The target is adenylate kinase isoenzyme 1 from Parachela, an enzyme that transfers phosphate between adenine nucleotides.

Target sequence: MAFSETEDLKPKNVDLQPLRNMRQPVIFVVGGPGTGKATQCKKLAEEFNFHHLSMGQAIKDRFKKAQTPQANVLQALSDNGGIISLDEVMEILELEMLRLLGREAKPFIVHGFPRYIFQAIQYERDIGFPRTVILLDADSRVMRERLKERGNKGSRRADDKAAPIEERLNQHDSTIQEVIDYYEPHNKLYVVNANNSVDQVYKDMAQLVELWA

The starting binder is a 71-residue helical miniprotein: MKSKEEKRKEQIEILKKVIKVYAPKSKYIQEYLEEQEKKGKEIEDMTDEELEELADMLEDMFDIYYGSDDD

A model of the two together, with the target as the first chain:
């Protein structure tokens, strides 16, 4: 216990001072499956000239060893005993943020992180708070409907089938409240009604993001 | 350059490791594996199409736990 608290709190071989000291805001976008996180973040990043960071894509890119993104994900899981540890998630996120910041000093919009309260806590310890956390909030029925529609448009992913859709919804419902509770007392959390059309959700998010543009 | 058979063996080894973690956690995965067992199939006996389907299902576990960023 004492040894890990005094010496093992340091990040492995990563100087985080540039991220701790940067003046550019970091925005997290959280929400359940089918709420449009990636689509909205990409559009906002293009309009407001932010770095767009997808945590899921960053993980896939980190472990490129095969021809398809599916193979990269499974290889990463296989290499890590079927899980990707908090330390690995943090290293991937922090290294990608450092890379992007080094290319150009501009704000970040991040999705796919945090998914769990432990990730939110560790980010605070390593770097600090984001400027804003935007929650894309939608009814389970709406999320389910959108996931089914994506499958009907030729998606070959199993996640658009009824059984994996329900597992995705249940996992989101079981984890998101702790993340909300973590950020809400700090006045960092803003809720956007993601039951609305894609265009309306974009307008609502853009109004929040304009505070830093 | 790896042969098709060698690539298949590597894929099966990857899938077996991921299955050990996620099959106990997902009825979706369990039901698929039970269906194959009823046919008398171990993972090594699955067709390429069945392996791809299983791989897609296991990628769903990644999306559930670490975040799919496809919306």
């Amino acid at each position: 216990m004492a040894f890990s608290e005094t010496e093992d709190l340091k990040p492995k071989n990563v100087d985080l001072q540039p991220l701790r000291n940067m003046r550019q805001p970091v925005i997290f976008v959280v929400g359940g499956p089918g709420t449009g996180k990636a689509t909205q973040c990409k559009k906002l990043a293009e309009e407001f000239n932010f770095h767009h960071l997808s945590m899921g894509q960053a993980i896939k890119d980190r472990f490129k060893k095969a021809q398809t993104p599916q193979a990269n994900v499974l290889q990463a899981l296989s290499d890590n005993g079927g899980i990707i540890s908090l330390d690995e998630v943090m290293e991937i996120l922090e290294l990608e943020m450092l890379r992007l910041l080094g290319r150009e000093a501009k704000p970040f919009i991040v999705h796919g992180f945090p998914r769990y309260i432990f990730q939110a806590i560790q980010y605070e310890r390593d770097i600090g708070f984001p400027r804003t956390v935007i929650l894309l909030d939608a009814d389970s029925r709406v999320m389910r409907e959108r996931l089914k529609e994506r499958g009907n448009k030729g998606s070959r992913r199993a996640d658009d089938k009824a059984a994996p859709i329900e597992e995705r919804l249940n996992q989101h419902d079981s984890t998101i409240q702790e993340v909300i509770d973590y950020y809400e007392p700090h006045n960092k959390l803003y809720v956007v009604n993601a039951n609305n059309s894609v265009d309306q959700v974009y307008k609502d998010m853009a109004q929040l993001v304009e505070l830093w543009a | 350059m790896k042969s098709k058979e060698e690539k298949r063996k590597e894929q099966i080894e990857i899938l077996k490791k991921v299955i050990k973690v996620y099959a106990p956690k997902s009825k979706y995965i369990q039901e698929y594996l039970e269906e194959q067992e009823k046919k008398g199939k171990e993972i090594e006996d699955m067709t390429d199409e069945e392996l791809e389907e299983l791989a897609d299902m296991l990628e769903d576990m990644f999306d559930i736990y670490y975040g799919s960023d496809d919306d």

On one side of the target site lies a largely hydrophobic surface formed by I59, F63, V73, L74, L77, I83 and I84, bordered by K60, Q70, S78 and G82. A more polar region includes R115, E167, R168 and Q171, and the site extends to the stretch from P33 to T39. All structures and binding effects here are computed, and none is measured. Each mutant is built on and compared with the working design, meaning the best design so far.

## Mutant 1: K17I/E59S

If we introduce K17I/E59S, does predicted binding go down? Yes, it drops. In the starting design, binder K17 rests against target S78, while binder E59 forms a salt bridge with target K60 and touches Q70. The mutant cannot be placed reliably on the target. Serine cannot keep that salt bridge, but either mutation could be responsible, and neither is kept.

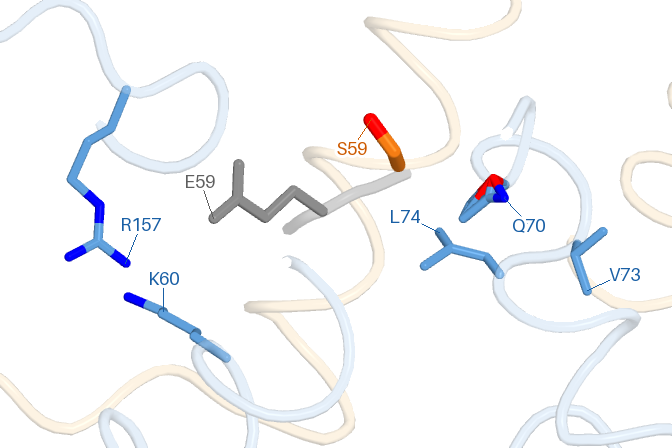
E59S near target K60, Q70, V73 and L74, with the old side chain in gray, the new one in orange and target residues in blue. Here and below, any dashes link polar atoms that lie close in one sampled model; only those that persist from model to model count as bonds in the text.

## Mutant 2: I14L

What does I14L do to binding? It is predicted to become weaker. I14, on the binder's first helix, lies against target L74, Q75 and S78, and with leucine no dependable bound arrangement emerges. The two side chains match in size and differ in branching, so shape is the likely issue. I14 stays.

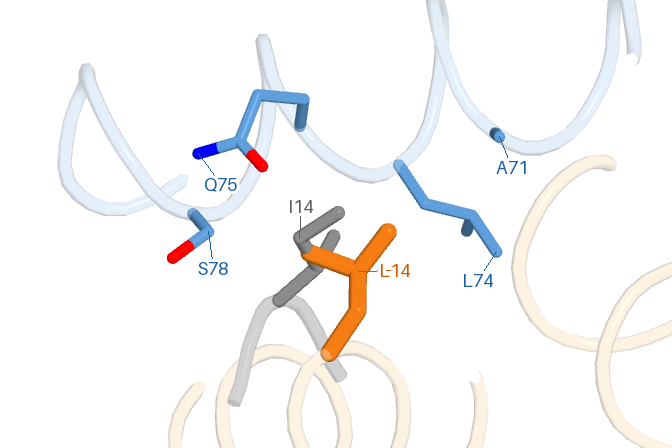
I14L beside target L74, Q75 and S78.

## Mutant 3: D60R/M61H

With D60R/M61H, would you expect a stronger or weaker binder? Much weaker, by prediction. On the binder's third helix, D60 only grazes target P164, and M61 only grazes target E167. The mutant has no trustworthy docked structure, and such light contacts do not explain so large a loss. The charge reversal or the replacement of a hydrophobic side chain may contribute. Both mutations are dropped.

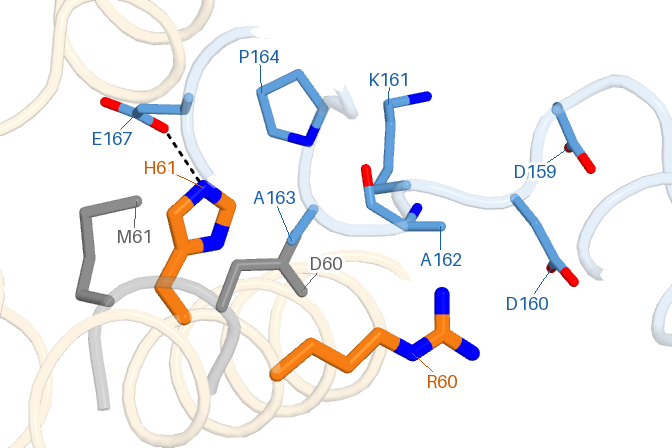
D60R/M61H near target residues D159 to P164 and E167.

## Mutant 4: I14A/F62H

Does binding fall if we make I14A/F62H? No, it holds about steady in the prediction. Binder A14 keeps only target L74 of isoleucine's three partners. On the third helix, binder F62 sits among target I59, K60, V73, L77 and I84, whereas histidine meets F63, L77, I83 and I84. Elsewhere, binder L15 picks up target L74, and binder Y66 loses a hydrogen bond to the backbone of target I84.

Histidine's flat ring may stand in for phenylalanine's, though the two mutations cannot be judged separately. The working design is unchanged.

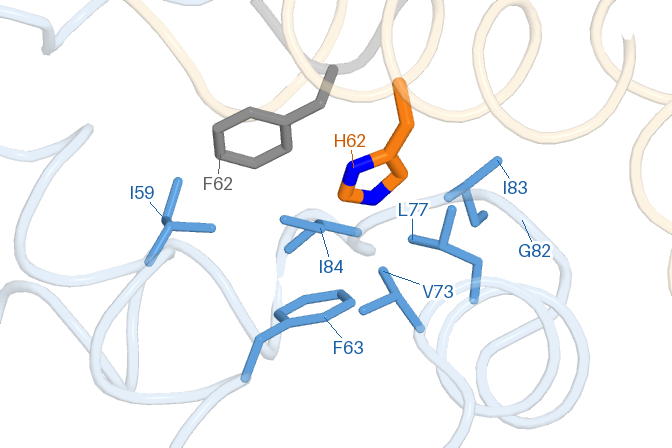
F62H among target I59, F63, L77, I83 and I84.

## Mutant 5: L58Q

How does L58Q affect binding to the target? Computed binding weakens. L58, on the binder's third helix, makes only glancing contact with target L74, and the mutant's position on the target is uncertain. A polar amide may suit this hydrophobic neighborhood poorly or disturb the binder's own packing, but the contacts do not settle it. Leucine is retained.

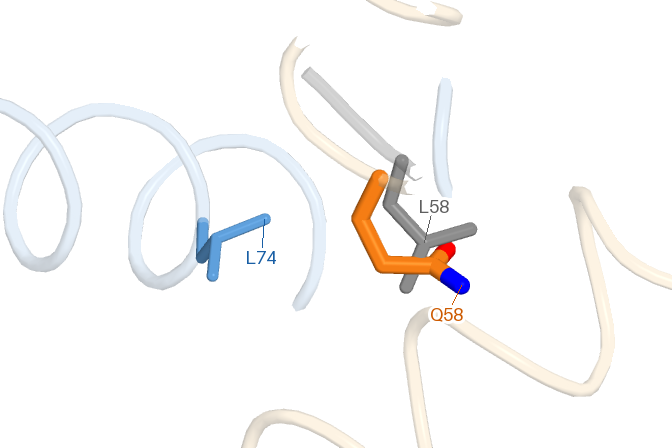
L58Q next to target L74.

## Mutant 6: I64S

If I64S is made, is the result a stronger or weaker binder? The prediction says weaker. I64, late in the binder's third helix, nestles against target E167, R168 and Q171, and its backbone hydrogen-bonds to target R115. The serine mutant yields no reliable complex. Long polar side chains offer carbon-rich stems to pack against, and serine is probably too small and polar to use them. I64 stays.

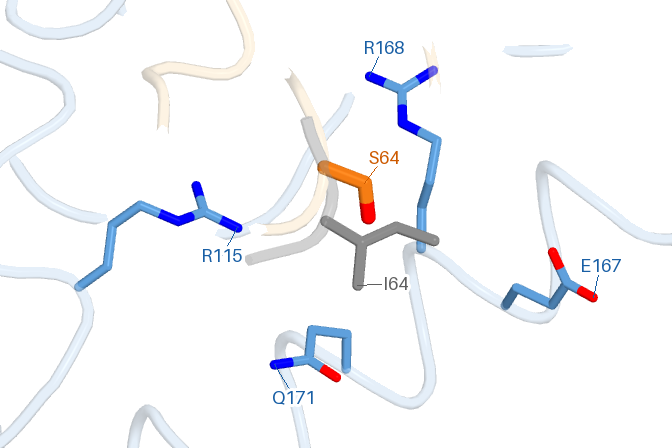
I64S with target R115, E167, R168 and Q171.

## Mutant 7: V21M

Suppose we introduce V21M: does binding go down? Yes, it is predicted to fall. V21, on the binder's first helix, touches target G82, while the methionine mutant finds no convincing fit. Glycine has no side chain, so the binder comes close to the target backbone here and may lack room for a longer residue. Valine is kept.

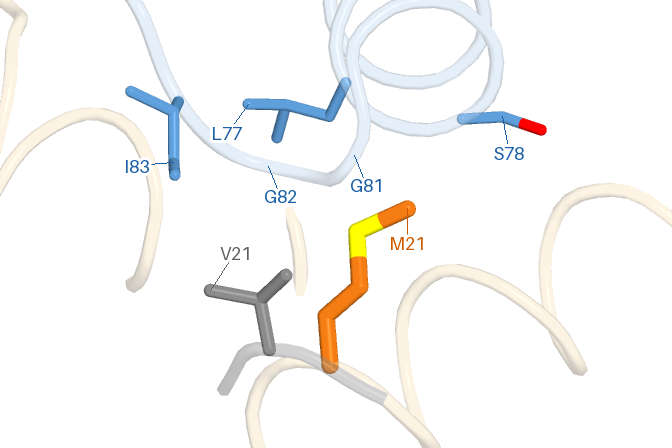
V21M beside target L77, S78, G81, G82 and I83.

## Mutant 8: I64K/D69N

What consequence does I64K/D69N have? Modelled binding becomes weaker. Binder I64 has its packing against target E167, R168 and Q171, while D69, in the binder's tail, has no consistent partner. The mutant's placement is too doubtful to read new contacts from. Lysine could in principle pair with target E167, but it also brings positive charge near R115 and R168. That may be the cost, although D69N could share the blame. Neither is carried forward.

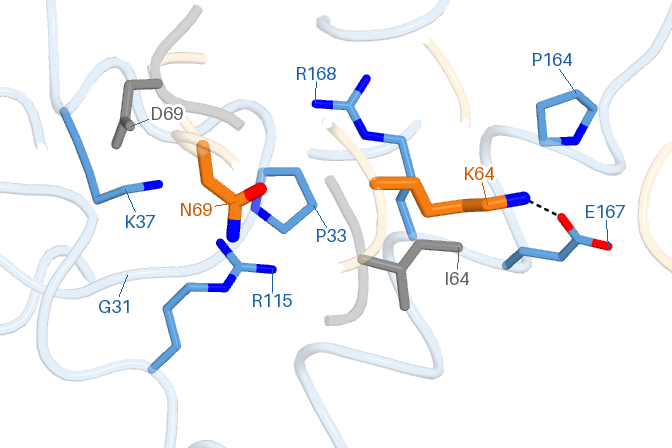
I64K/D69N with target P33, K37, R115, E167 and R168.

## Mutant 9: E59L/G67A

Would you call the E59L/G67A mutant a stronger or weaker binder? Stronger, as computed. Both positions are on the binder's third helix. Position 59 gives up its salt bridge with target K60, and leucine lies against target Q70, V73 and L74. Binder G67 only skims target G56 and R115, whereas alanine packs against target I59 and K60. Binder D63 now forms a salt bridge with target K60.

Added hydrophobic contact, with the lysine still paired, plausibly outweighs the hydrogen bonds lost at binder K27 and Y66. This becomes the working design.

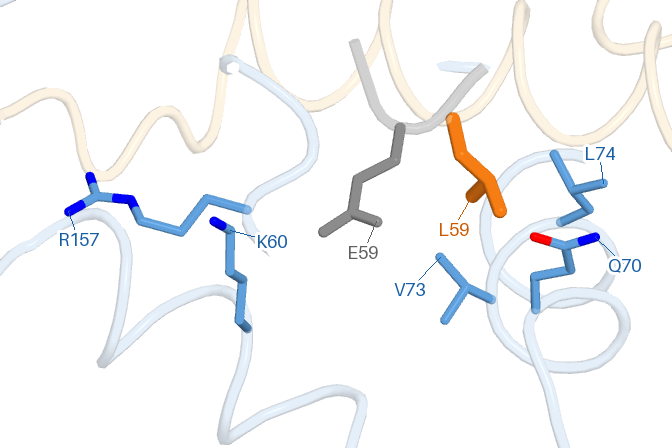
E59L near target K60, Q70, V73 and L74.

## Mutant 10: A23K

If we add A23K, does binding decline? No, the predicted level is about the same. At this position on the binder's first helix, neither alanine nor lysine makes lasting contact with the target, which probably explains the tolerance. The working design keeps A23.

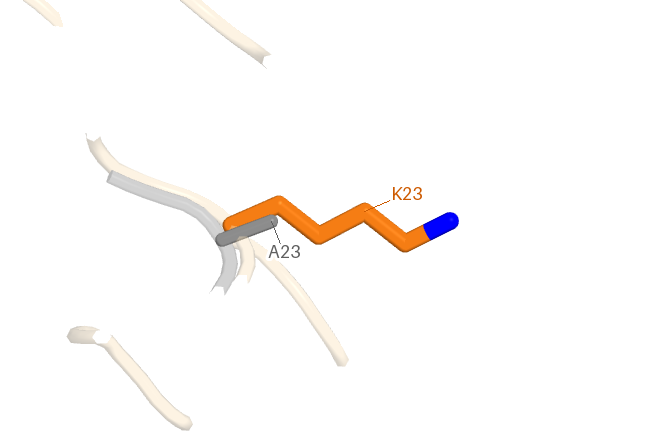
A23K, with no target residue close enough to be drawn.

## Mutant 11: A67G

What happens to binding when A67G restores the original glycine? It is predicted to weaken. Binder A67's packing against target I59 and K60 gives way to faint contact with G56 and R115. Backbone hydrogen bonds from binder K27 and Y28 to target E167 return, but do not make up the difference.

Because binder L59 remains, this mutant isolates a benefit of alanine, whose methyl group likely fills space and may steady the helix. It does not establish what L59 contributes alone. A67 stays.

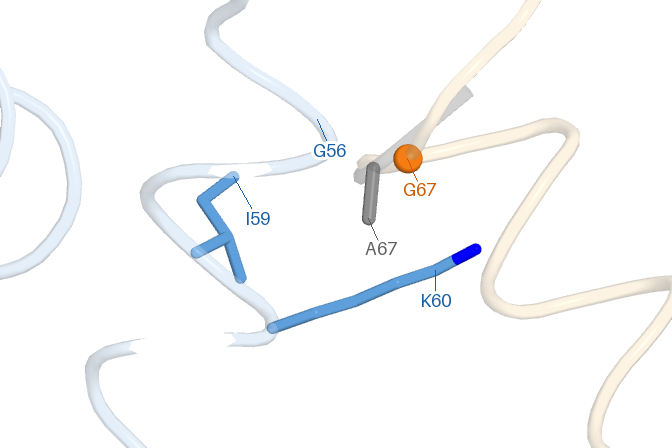
A67G beside target G56, I59 and K60.

## Mutant 12: V18L

Does V18L give a stronger or weaker binder? A stronger one, in the prediction. On the binder's first helix, leucine touches target L77 and S78, just as valine does. Around it, binder F62 gains target I83, and binder S68 and D69 reach target R115 and G56 respectively, while binder K17, V21 and L59 each lose a contact. The extra carbon may fill the space better and shift how the binder sits. V18L joins the working design.

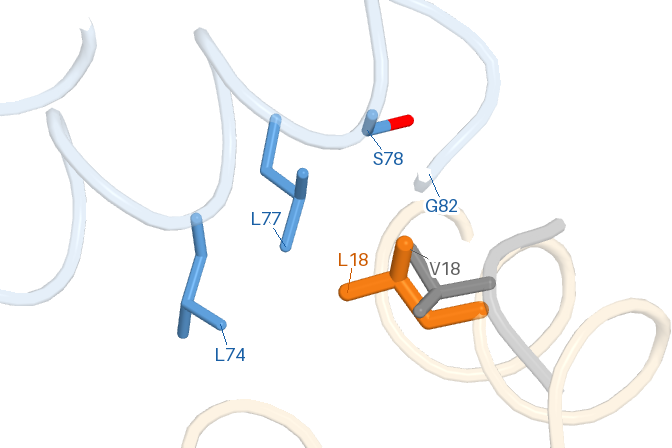
V18L with target L74, L77, S78 and G82.

## Mutant 13: Y28W

If Y28W goes in, does binding drop? No, computed binding stays comparable. On the binder's second helix, tryptophan keeps tyrosine's contacts with target A163 and P164, and adds packing and a backbone hydrogen bond to E167. However, binder Y65 loses its hydrogen bond to target E167, and binder D63 loses a salt bridge with target R168. Gains and losses appear to cancel, and Y28 is retained.

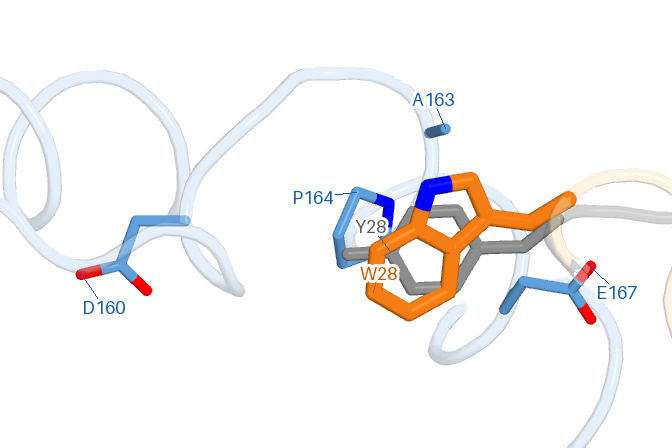
Y28W near target D160, A163, P164 and E167.

## Mutant 14: L18Y

What effect does L18Y have on binding? It is predicted to become far weaker. Binder L18 fits against target L77 and S78, but with tyrosine there is no credible bound structure. A bulky, rigid ring tipped with a hydroxyl probably overfills a space that accepts valine and favors leucine. L18 stays.

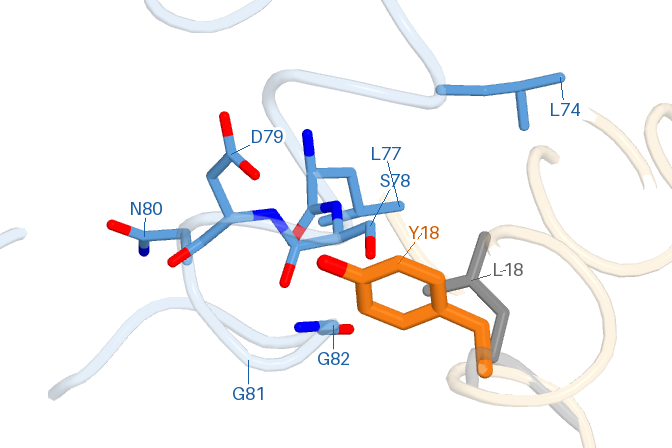
L18Y laid onto the working design's pose, near target L74, L77, S78 and G82.

## Mutant 15: A55G

If A55G is made, would you expect stronger or weaker binding? Stronger, as modelled. A55, on the binder's third helix, presses on target L74, whereas glycine hardly reaches L74 or Q70. The backbone of binder E52 gains a hydrogen bond to target Q70, and binder V21 and L59 regain target G82 and V73 respectively. Binder L59 loses target Q70, and binder D63 loses its salt bridge with target R168.

Glycine usually destabilizes a helix, but removing the methyl group here may let the surfaces settle together. A55G is carried forward.

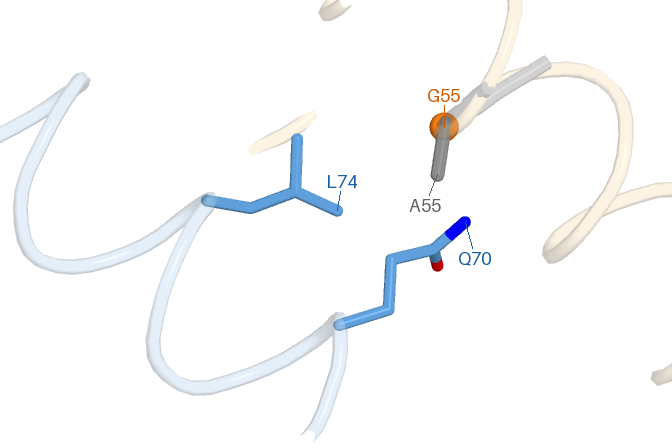
A55G beside target Q70 and L74.

## Mutant 16: F62M

If we introduce F62M, does binding go down? Yes, predicted binding falls sharply. Binder F62 spans target I59, F63, L77, I83 and I84. Methionine keeps F63, L77 and I84 but loses I59 and I83. A flexible chain seems unable to cover this patch as a flat ring does. That fits the tolerance of histidine, although F62H comes paired with I14A in a different background. F62 stays.

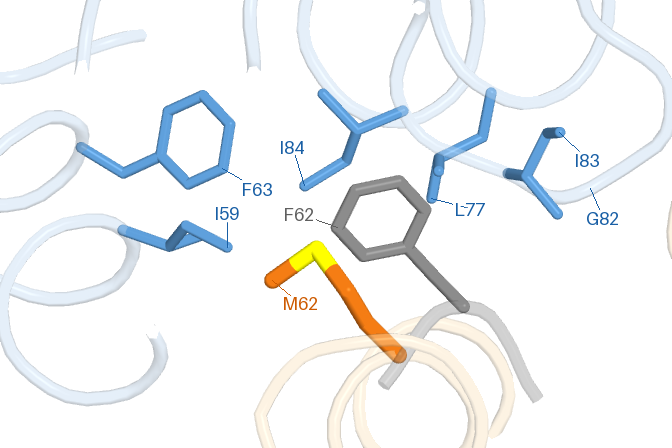
F62M among target I59, F63, L77, I83 and I84.

## The resulting design

The best design overall carries V18L/A55G/E59L/G67A. It is predicted to bind far better than the start, with a confidently modelled interface.

Its sequence: MKSKEEKRKEQIEILKKLIKVYAPKSKYIQEYLEEQEKKGKEIEDMTDEELEELGDMLLDMFDIYYASDDD

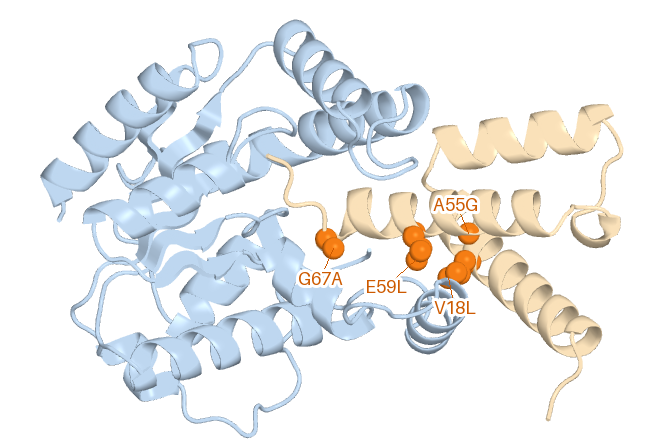
The whole final complex, with the target in pale blue, the binder in pale orange and the side chains that differ from the start as orange spheres.

## What this target wants

The predictions favor closely fitted side chains on the target's hydrophobic surface. Binder position 62 suits an aromatic ring, with phenylalanine spanning target I59, F63, L77, I83 and I84. On the binder's first helix, the favored residues are the branched I14, L18 and V21, facing the target from L74 to G82. On the third helix, small differences count: alanine is preferred at 67, and glycine at 55. Binder L59 fits against target V73 and L74 while binder D63 pairs with target K60, though leucine's separate benefit is untested.

On the polar side, the predictions favor keeping the binder's hydrophobic I64 against target E167, R168 and Q171. Binder Y22, S26, Y65 and the acidic tail supply hydrogen bonds in the final model, but none is tested alone. Lysine at binder position 23 and tryptophan at 28 are tolerated without gain.

The predictions argue against leucine at binder position 14, tyrosine at 18, methionine at 21 or 62, and polar replacements at 58 or 64, as well as the pairs K17I/E59S and D60R/M61H. They favor a side chain whose size and shape match its place over one that is simply larger or more hydrophobic.